Editing a minibinder against an ArsR/SmtB family regulator

The target is a metalloregulator, a transcription factor of the ArsR/SmtB family.

Target sequence: MNDDIIKETGTETEGTDIAGTEDAAKIKEVTDTLPDEDTLDELEELFKIFGDSTRIKILYALHIKEMCVMDISLALGMSQSAISHQLRVLRQTRLIRSRRDGKNIYYSLADEHVHTIISMGLEHIEE

Starting binder sequence: SSERVERFVERLEELAEELRREGNVFAAAFGMAYVVVRFGEDAEEREPLYRLLRRAERFADEAEDEEERRFLEGMAEGMAEALREYERRARS

Folding the sequences together gives this model.
């Protein structure tokens, strides 16, 4: 059982009640299937993320396959600096994740839920 | 718990309507679909999620652009299918 969602303090690098705080958040997560107050704020930000066409295009590309910044830049015809900025935002909102493979960083959609909603949109746009 | 769920859905519907008024109904639909998919399988009460589905259906009915309407209808169909699947899984 892990961790903290409401007024989250257990994720800080504090050396005292980290375990207790993590346990409380995990218990909350297990006992509630709908989001708490902190999660509602995160979902509000997530709705606003979907309002940017560049971010949606990046999500579509990553739905197809895992890519590094250069691959995404080539696929979308945008500069690497613009793509890197958008990837930072998407990672902060937990819509995408990254992994290192040597000197390269590869990005993918964060989980099956993100893949599912992107698939819904593609089925009815690209028929 | 019921009161918290109600406030949650009301806030999401307000955000979706705001996005629609700003001309970004696609973002509203993706956001609502994400909530249905992310939280629907484990939800104790799915009625609030059906409210989001009905909101998406209303957006489709009110769409003035044919491409927008087709997208919204498709997203609503996807949300409905997900909810039906979660109901089936809950019975097993």

Every structure and outcome here is a model's prediction, and none has been tested by experiment.

Q: In which direction does the binder edit Leu15Lys push predicted binding?

A: Nowhere; it stays about level, and the starting design remains the current lead. Leu15, in the binder's first helix, rests against the target's Glu44. Lysine leans on the target's Phe47 instead and forms no salt bridge with the glutamate. Elsewhere, binder Arg70 gains a backbone hydrogen bond with target His124, while binder Phe39 and Phe71 lose contact with target Leu43 and Ile125, respectively. These changes may offset one another.

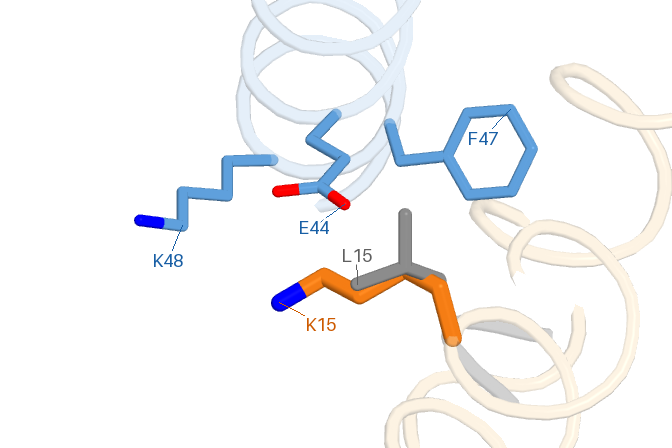
Leu15Lys beside target Glu44, Phe47 and Lys48, with the old side chain in gray, the new one in orange and the target's residues in blue. These views use one predicted model apiece and draw its polar contacts as dashes; the discussion ignores those that don't recur across predictions.

Q: Is the Ala27Leu variant predicted to be a stronger binder than the current lead, or a weaker one?

A: A far weaker one, so alanine stays. Ala27, in the binder's second helix, sits against the target's Phe50. With leucine, the model cannot place the binder reliably, leaving no new contacts to inspect. A space that suits a methyl group is probably too tight for a larger, branched side chain.

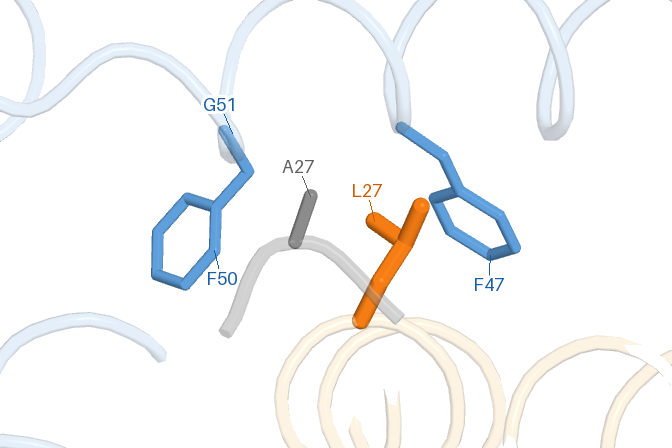
Ala27Leu with target Phe47, Phe50 and Gly51.

Q: I'm deciding whether to order the Phe39Tyr variant. Is it expected to bind better or worse than the current lead?

A: Better, and it becomes the current lead. Phe39, in the binder's second helix, touches the target's Pro35 and Leu43. Tyrosine retains only the Leu43 contact, and its hydroxyl makes no evident hydrogen bond to the target. The contacts do not explain the gain.

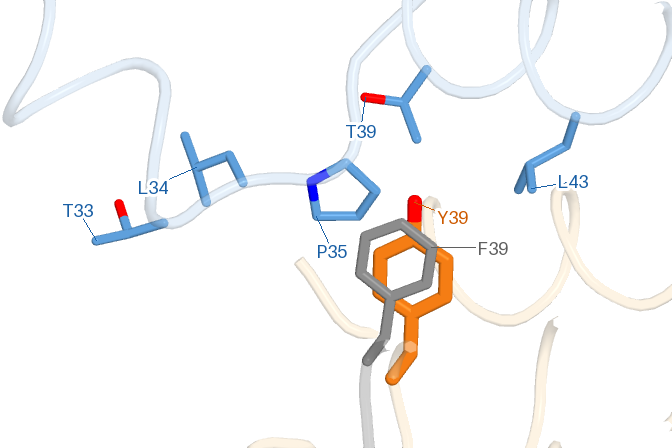
Phe39Tyr with target Leu34, Pro35, Thr39 and Leu43.

Q: What is the predicted verdict on Phe8Leu?

A: Detrimental, so phenylalanine stays. From the binder's first helix, Phe8 lies against the target's Leu40 and Leu43. Leucine reaches Leu40 but not Leu43. It is still hydrophobic, but it seems to cover less of this nonpolar patch than the ring does.

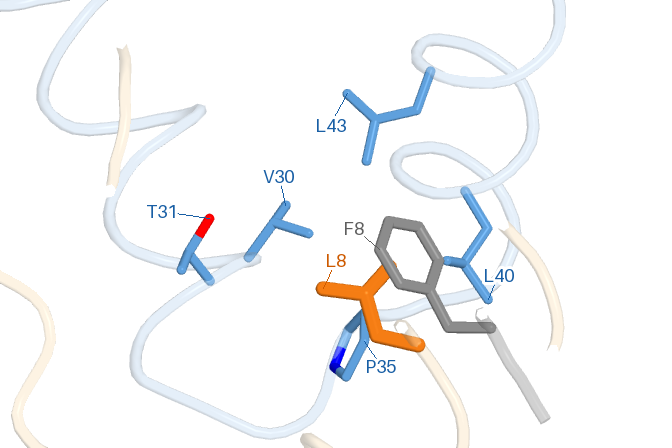
Phe8Leu with target Pro35, Leu40 and Leu43.

Q: How would Ala28Arg change the binder's modelled engagement with the target?

A: It weakens engagement and is dropped. Ala28, in the second helix, only grazes the target's Phe47, and arginine does no more. The binder shifts, however, so that its Leu19 leaves target Phe47 and its Asn24 no longer nestles against target Gly51. A long, charged side chain may be hard to house here without displacing its neighbors.

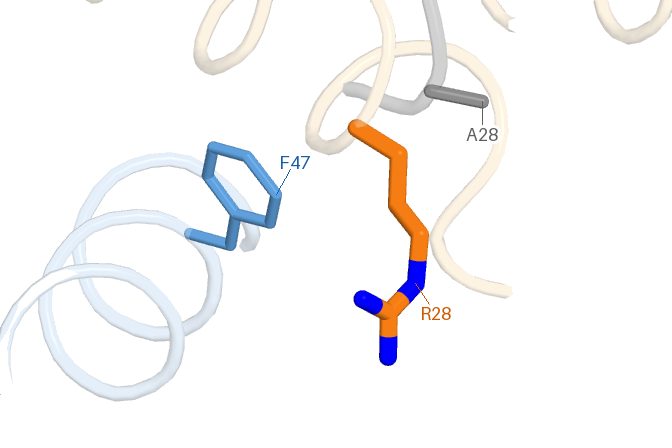
Ala28Arg beside target Phe47.

Q: Which way does Val35Leu move predicted binding?

A: Downward, and valine is kept. Val35, in the binder's second helix, meets the target's Leu43 and Phe47, and leucine meets the same pair. The contacts offer no explanation, though the longer side chain may fit less comfortably between them.

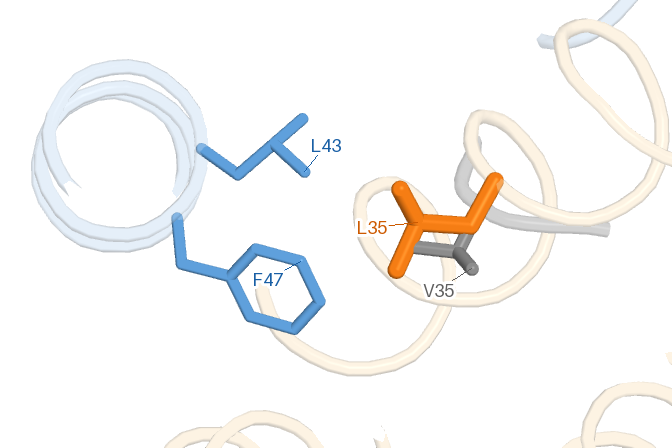
Val35Leu with target Leu43 and Phe47.

Q: Which better describes the Leu19Met variant in the model: stronger than the current lead, or weaker?

A: Neither; it binds about equally, and the lead is unchanged. Both leucine and methionine reach from the binder's first helix to the target's Phe47. The ring appears to accept either a branched or a straight hydrophobic partner here.

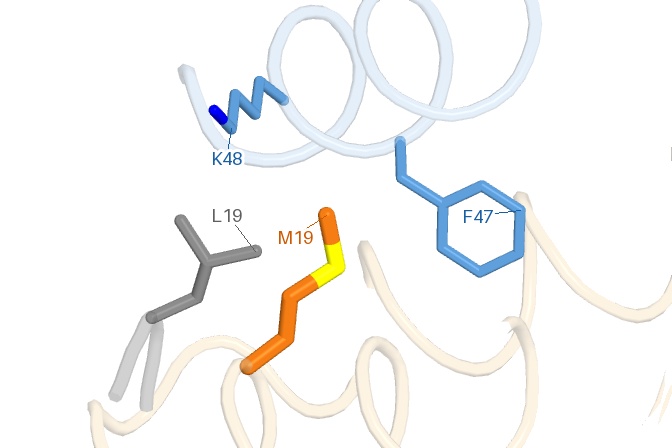
Leu19Met with target Phe47 and Lys48.

Q: Suppose I order the Met32Ile variant. Should I expect better or worse binding than from the current lead?

A: Better; predicted binding improves, and Ile32 joins Tyr39 in the current lead. Met32, in the second helix, only brushes the target's Phe47, whereas isoleucine sits firmly against it. Isoleucine is less flexible and carries its bulk near the backbone, which plausibly gives the ring a better-defined surface to rest on.

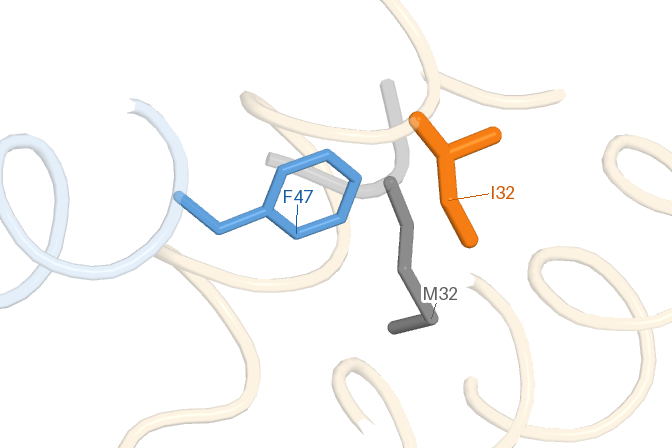
Met32Ile beside target Phe47.

Q: What is the model's verdict on Ala27Leu, now alongside Ile32?

A: Severely detrimental, and it is discarded. Binder Ala27 still rests on the target's Phe50, and leucine again leaves the model without a trustworthy arrangement of the complex. The same result in a second background supports the inference that room is scarce here.

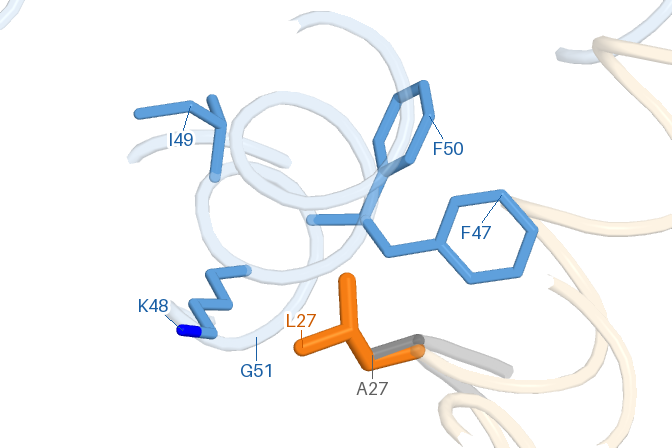
Ala27Leu, laid onto the earlier design's pose, with target Phe47, Phe50 and Gly51.

Q: With Ile32 in place, what would Phe8Leu do to predicted engagement?

A: It weakens engagement, so Phe8 stays. Here the binder's ring touches the target's Pro35, Leu40 and Leu43, and leucine again falls short of Leu43. Binder Tyr34 picks up a hydrogen bond to target Asp111 and contacts with both Asp111 and His113, but these apparently do not compensate.

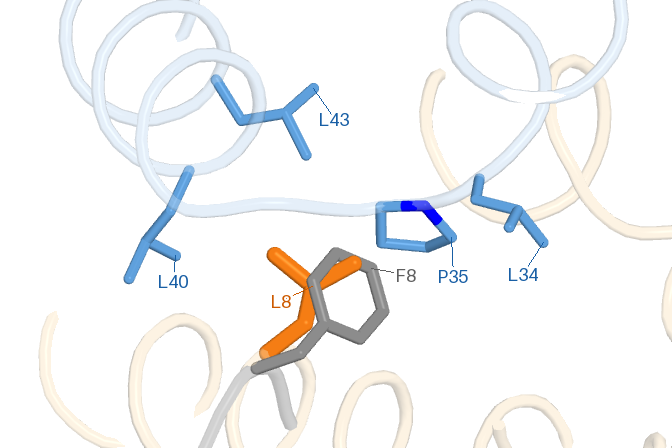
Phe8Leu with target Leu34, Pro35, Leu40 and Leu43.

Q: In which direction does Phe71Leu push computed binding?

A: Downward, and the edit is set aside. Phe71, in the binder's fourth helix, lies over the target's Gly121, and so does leucine. Glycine leaves a flat stretch of helix that a ring may cover better, but the contacts alone do not account for the drop.

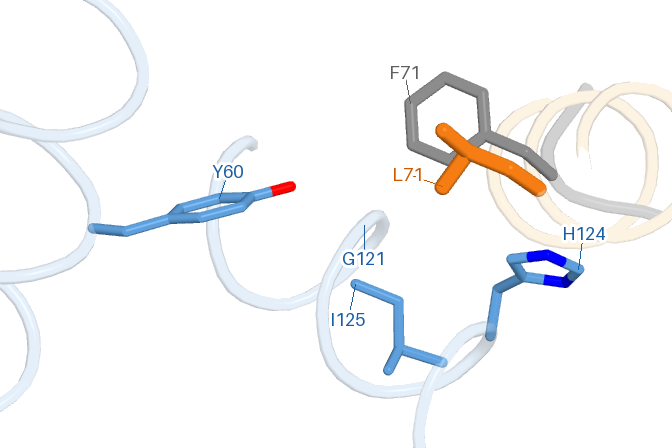
Phe71Leu with target Tyr60, Gly121, His124 and Ile125.

Q: Does the Phe26Gln variant come out as a stronger or a weaker predicted binder than the current lead?

A: A stronger one, and it takes over as the lead, carrying Ile32 and Tyr39 along. Phe26, in the second helix, has no lasting contact with the target. Glutamine hydrogen-bonds to the backbone of target Phe50, and binder Tyr34 also comes to rest on that residue. In exchange, binder Arg11 loses its salt bridge to target Glu44, and binder Ala27 and Phe71 leave target Phe50 and Gly121, respectively. The likely benefit is that an amide can pair with a backbone polar group, which the ring could not.

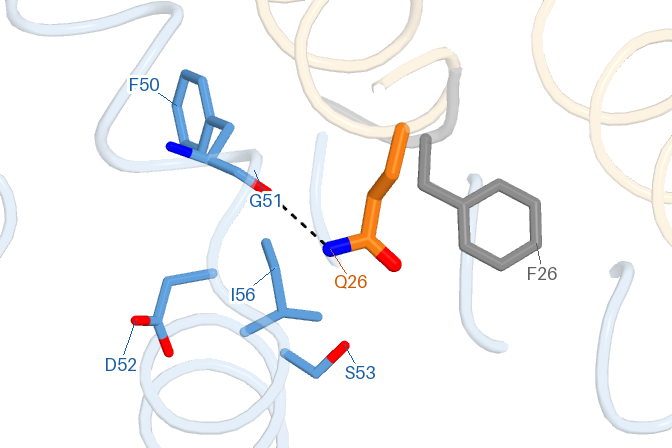
Phe26Gln with target Phe50, Gly51, Asp52, Ser53 and Ile56.

Q: I'm considering ordering Phe8Leu on top of Gln26. Is it predicted to bind better or worse than the current lead?

A: Neither; it is about the same, and Phe8 is retained. Leucine keeps the ring's contacts with the target's Leu34, Pro35 and Leu40, and once more misses Leu43. That loss is tolerated this time, so its cost seems to depend on the rest of the interface, perhaps including the Leu34 contact or the hydrogen bond from binder Gln26.

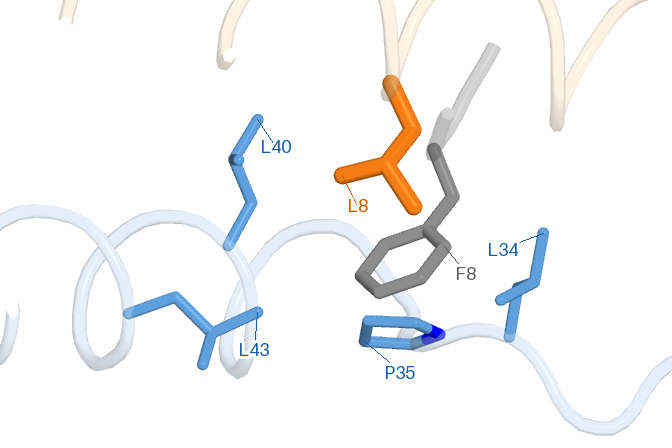
Phe8Leu with target Leu34, Pro35, Leu40 and Leu43.

Q: What is the computed verdict on Tyr39Phe?

A: Neutral, and tyrosine stays. Either ring at binder position 39 now lies against the target's loop residues Leu34 and Pro35. With phenylalanine, binder Gln26 also touches target Ile56. Tyrosine's earlier advantage does not show in this background, which suggests that the hydroxyl is not essential.

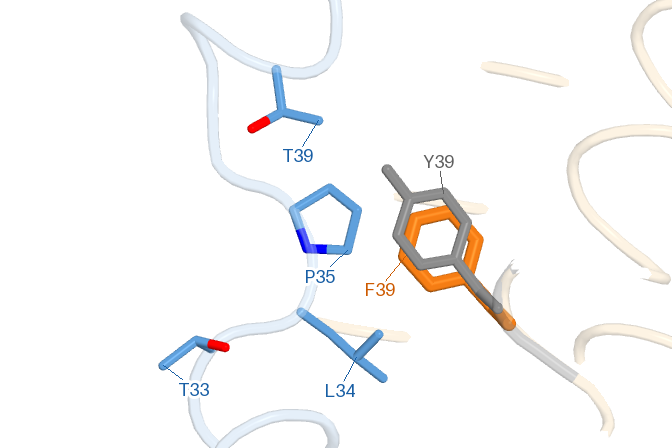
Tyr39Phe with target Thr33, Leu34, Pro35 and Thr39.

Q: How would Ala82His alter predicted engagement with the target?

A: It leaves engagement essentially unchanged and is not adopted. Ala82, in the fourth helix, is just within reach of the target's Met120, while histidine lies against both Thr116 and Met120. Binder Arg11 regains its salt bridge to target Glu44 and binder Ile32 picks up target Phe47, but binder Phe8 loses target Leu43. There is evidently room for a larger residue, with no net reward.

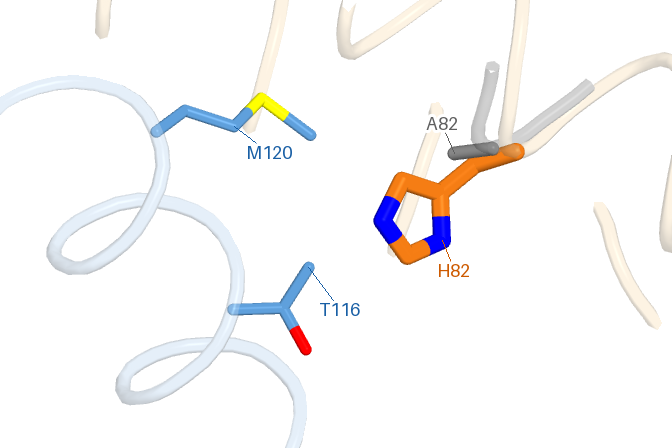
Ala82His with target Thr116 and Met120.

Q: Where does Leu15Tyr take predicted binding?

A: Nowhere much, so leucine remains. Binder Leu15 touches the target's Glu44 and Phe47, and tyrosine extends that to Lys48. Binder Arg11 recovers its salt bridge to target Glu44, while Pro48, in the binder's third helix, parts from target Leu34. Since lysine was also tolerated, position 15 looks like a permissive site on the rim.

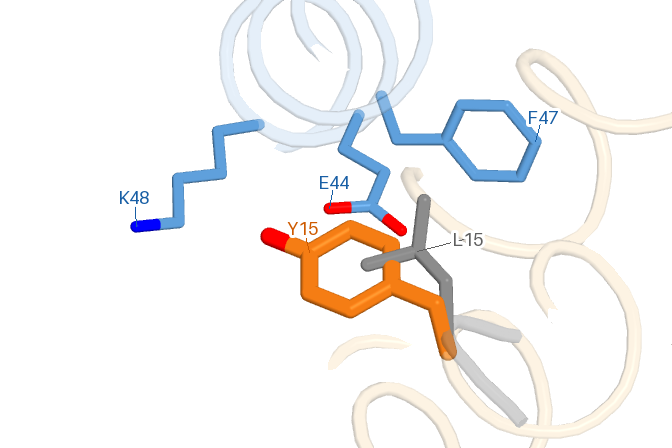
Leu15Tyr with target Glu44, Phe47 and Lys48.

Q: Is the Tyr34Lys variant modelled as stronger or weaker than the current lead?

A: Far weaker, and tyrosine stays. From the binder's second helix, Tyr34 settles among the target's Leu43, Leu46, Phe50 and Ile117. With lysine, no dependable binding arrangement emerges. The edit removes a broad ring and would put a charge among nonpolar side chains, and either could explain the loss.

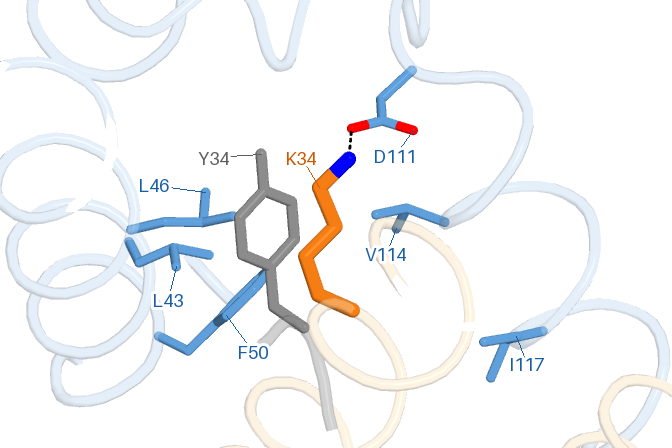
Tyr34Lys with target Leu43, Leu46, Phe50 and Ile117.

Q: If I order the Gly74Tyr variant, is it expected to bind better or worse than the current lead?

A: Neither; it is roughly equal, and glycine is kept. Gly74, in the fourth helix, hardly reaches the target's His124. Tyrosine lies against target His124 and Glu127 and hydrogen-bonds to the glutamate, while binder Phe71 also meets His124. These contacts involve the very end of the target chain, where exposure to water and flexibility may limit their value.

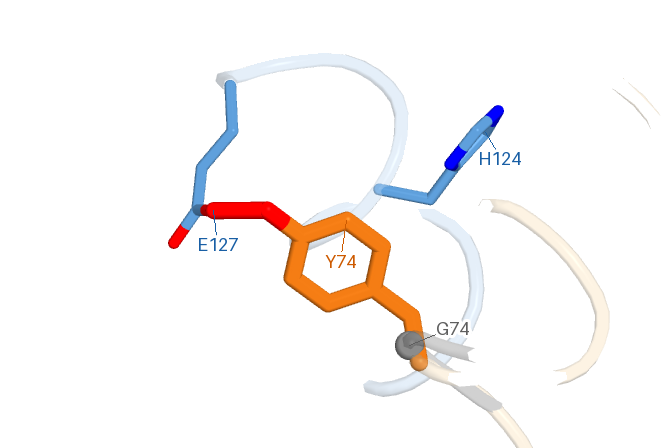
Gly74Tyr with target His124 and Glu127.

The best design overall is Phe26Gln/Met32Ile/Phe39Tyr. It is predicted to bind far better than the starting design, and its interface is modelled with confidence.

Final binder sequence: SSERVERFVERLEELAEELRREGNVQAAAFGIAYVVVRYGEDAEEREPLYRLLRRAERFADEAEDEEERRFLEGMAEGMAEALREYERRARS

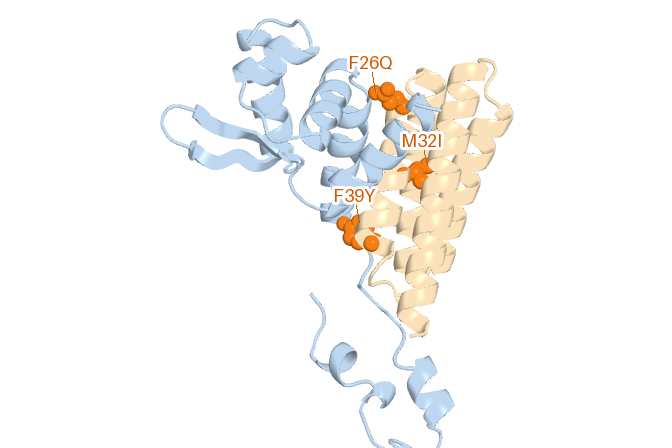
The final complex, with the target in pale blue, the binder in pale orange and the side chains changed by Phe26Gln/Met32Ile/Phe39Tyr as orange spheres.

The predictions favor a closely fitted hydrophobic face centered on the binder's second helix. Position 34 does best with its aromatic ring among target Leu43, Leu46, Phe50 and Ile117. Binder Phe30, Ala33 and Val37, though never varied, also gather around target Ile117, and binder Met75 and Met79 cover target Met120. Near target Phe47, compact branched residues are favored, isoleucine at binder position 32 and valine at 35, while leucine or methionine serves at 19.

Toward target Leu34, Pro35 and Leu40, the predictions favor keeping rings at binder positions 8 and 39, although leucine at 8 is tolerated in one background. Phenylalanine is preferred to leucine at binder position 71. The polar addition that helps is glutamine at binder position 26, bonded to the backbone of target Phe50.

The modelled results argue against leucine in place of binder Ala27, arginine at 28 and lysine at 34. Extra reach from binder positions 15, 74 and 82 brings no predicted gain, so fit at the center appears to matter more than added contacts at the edge.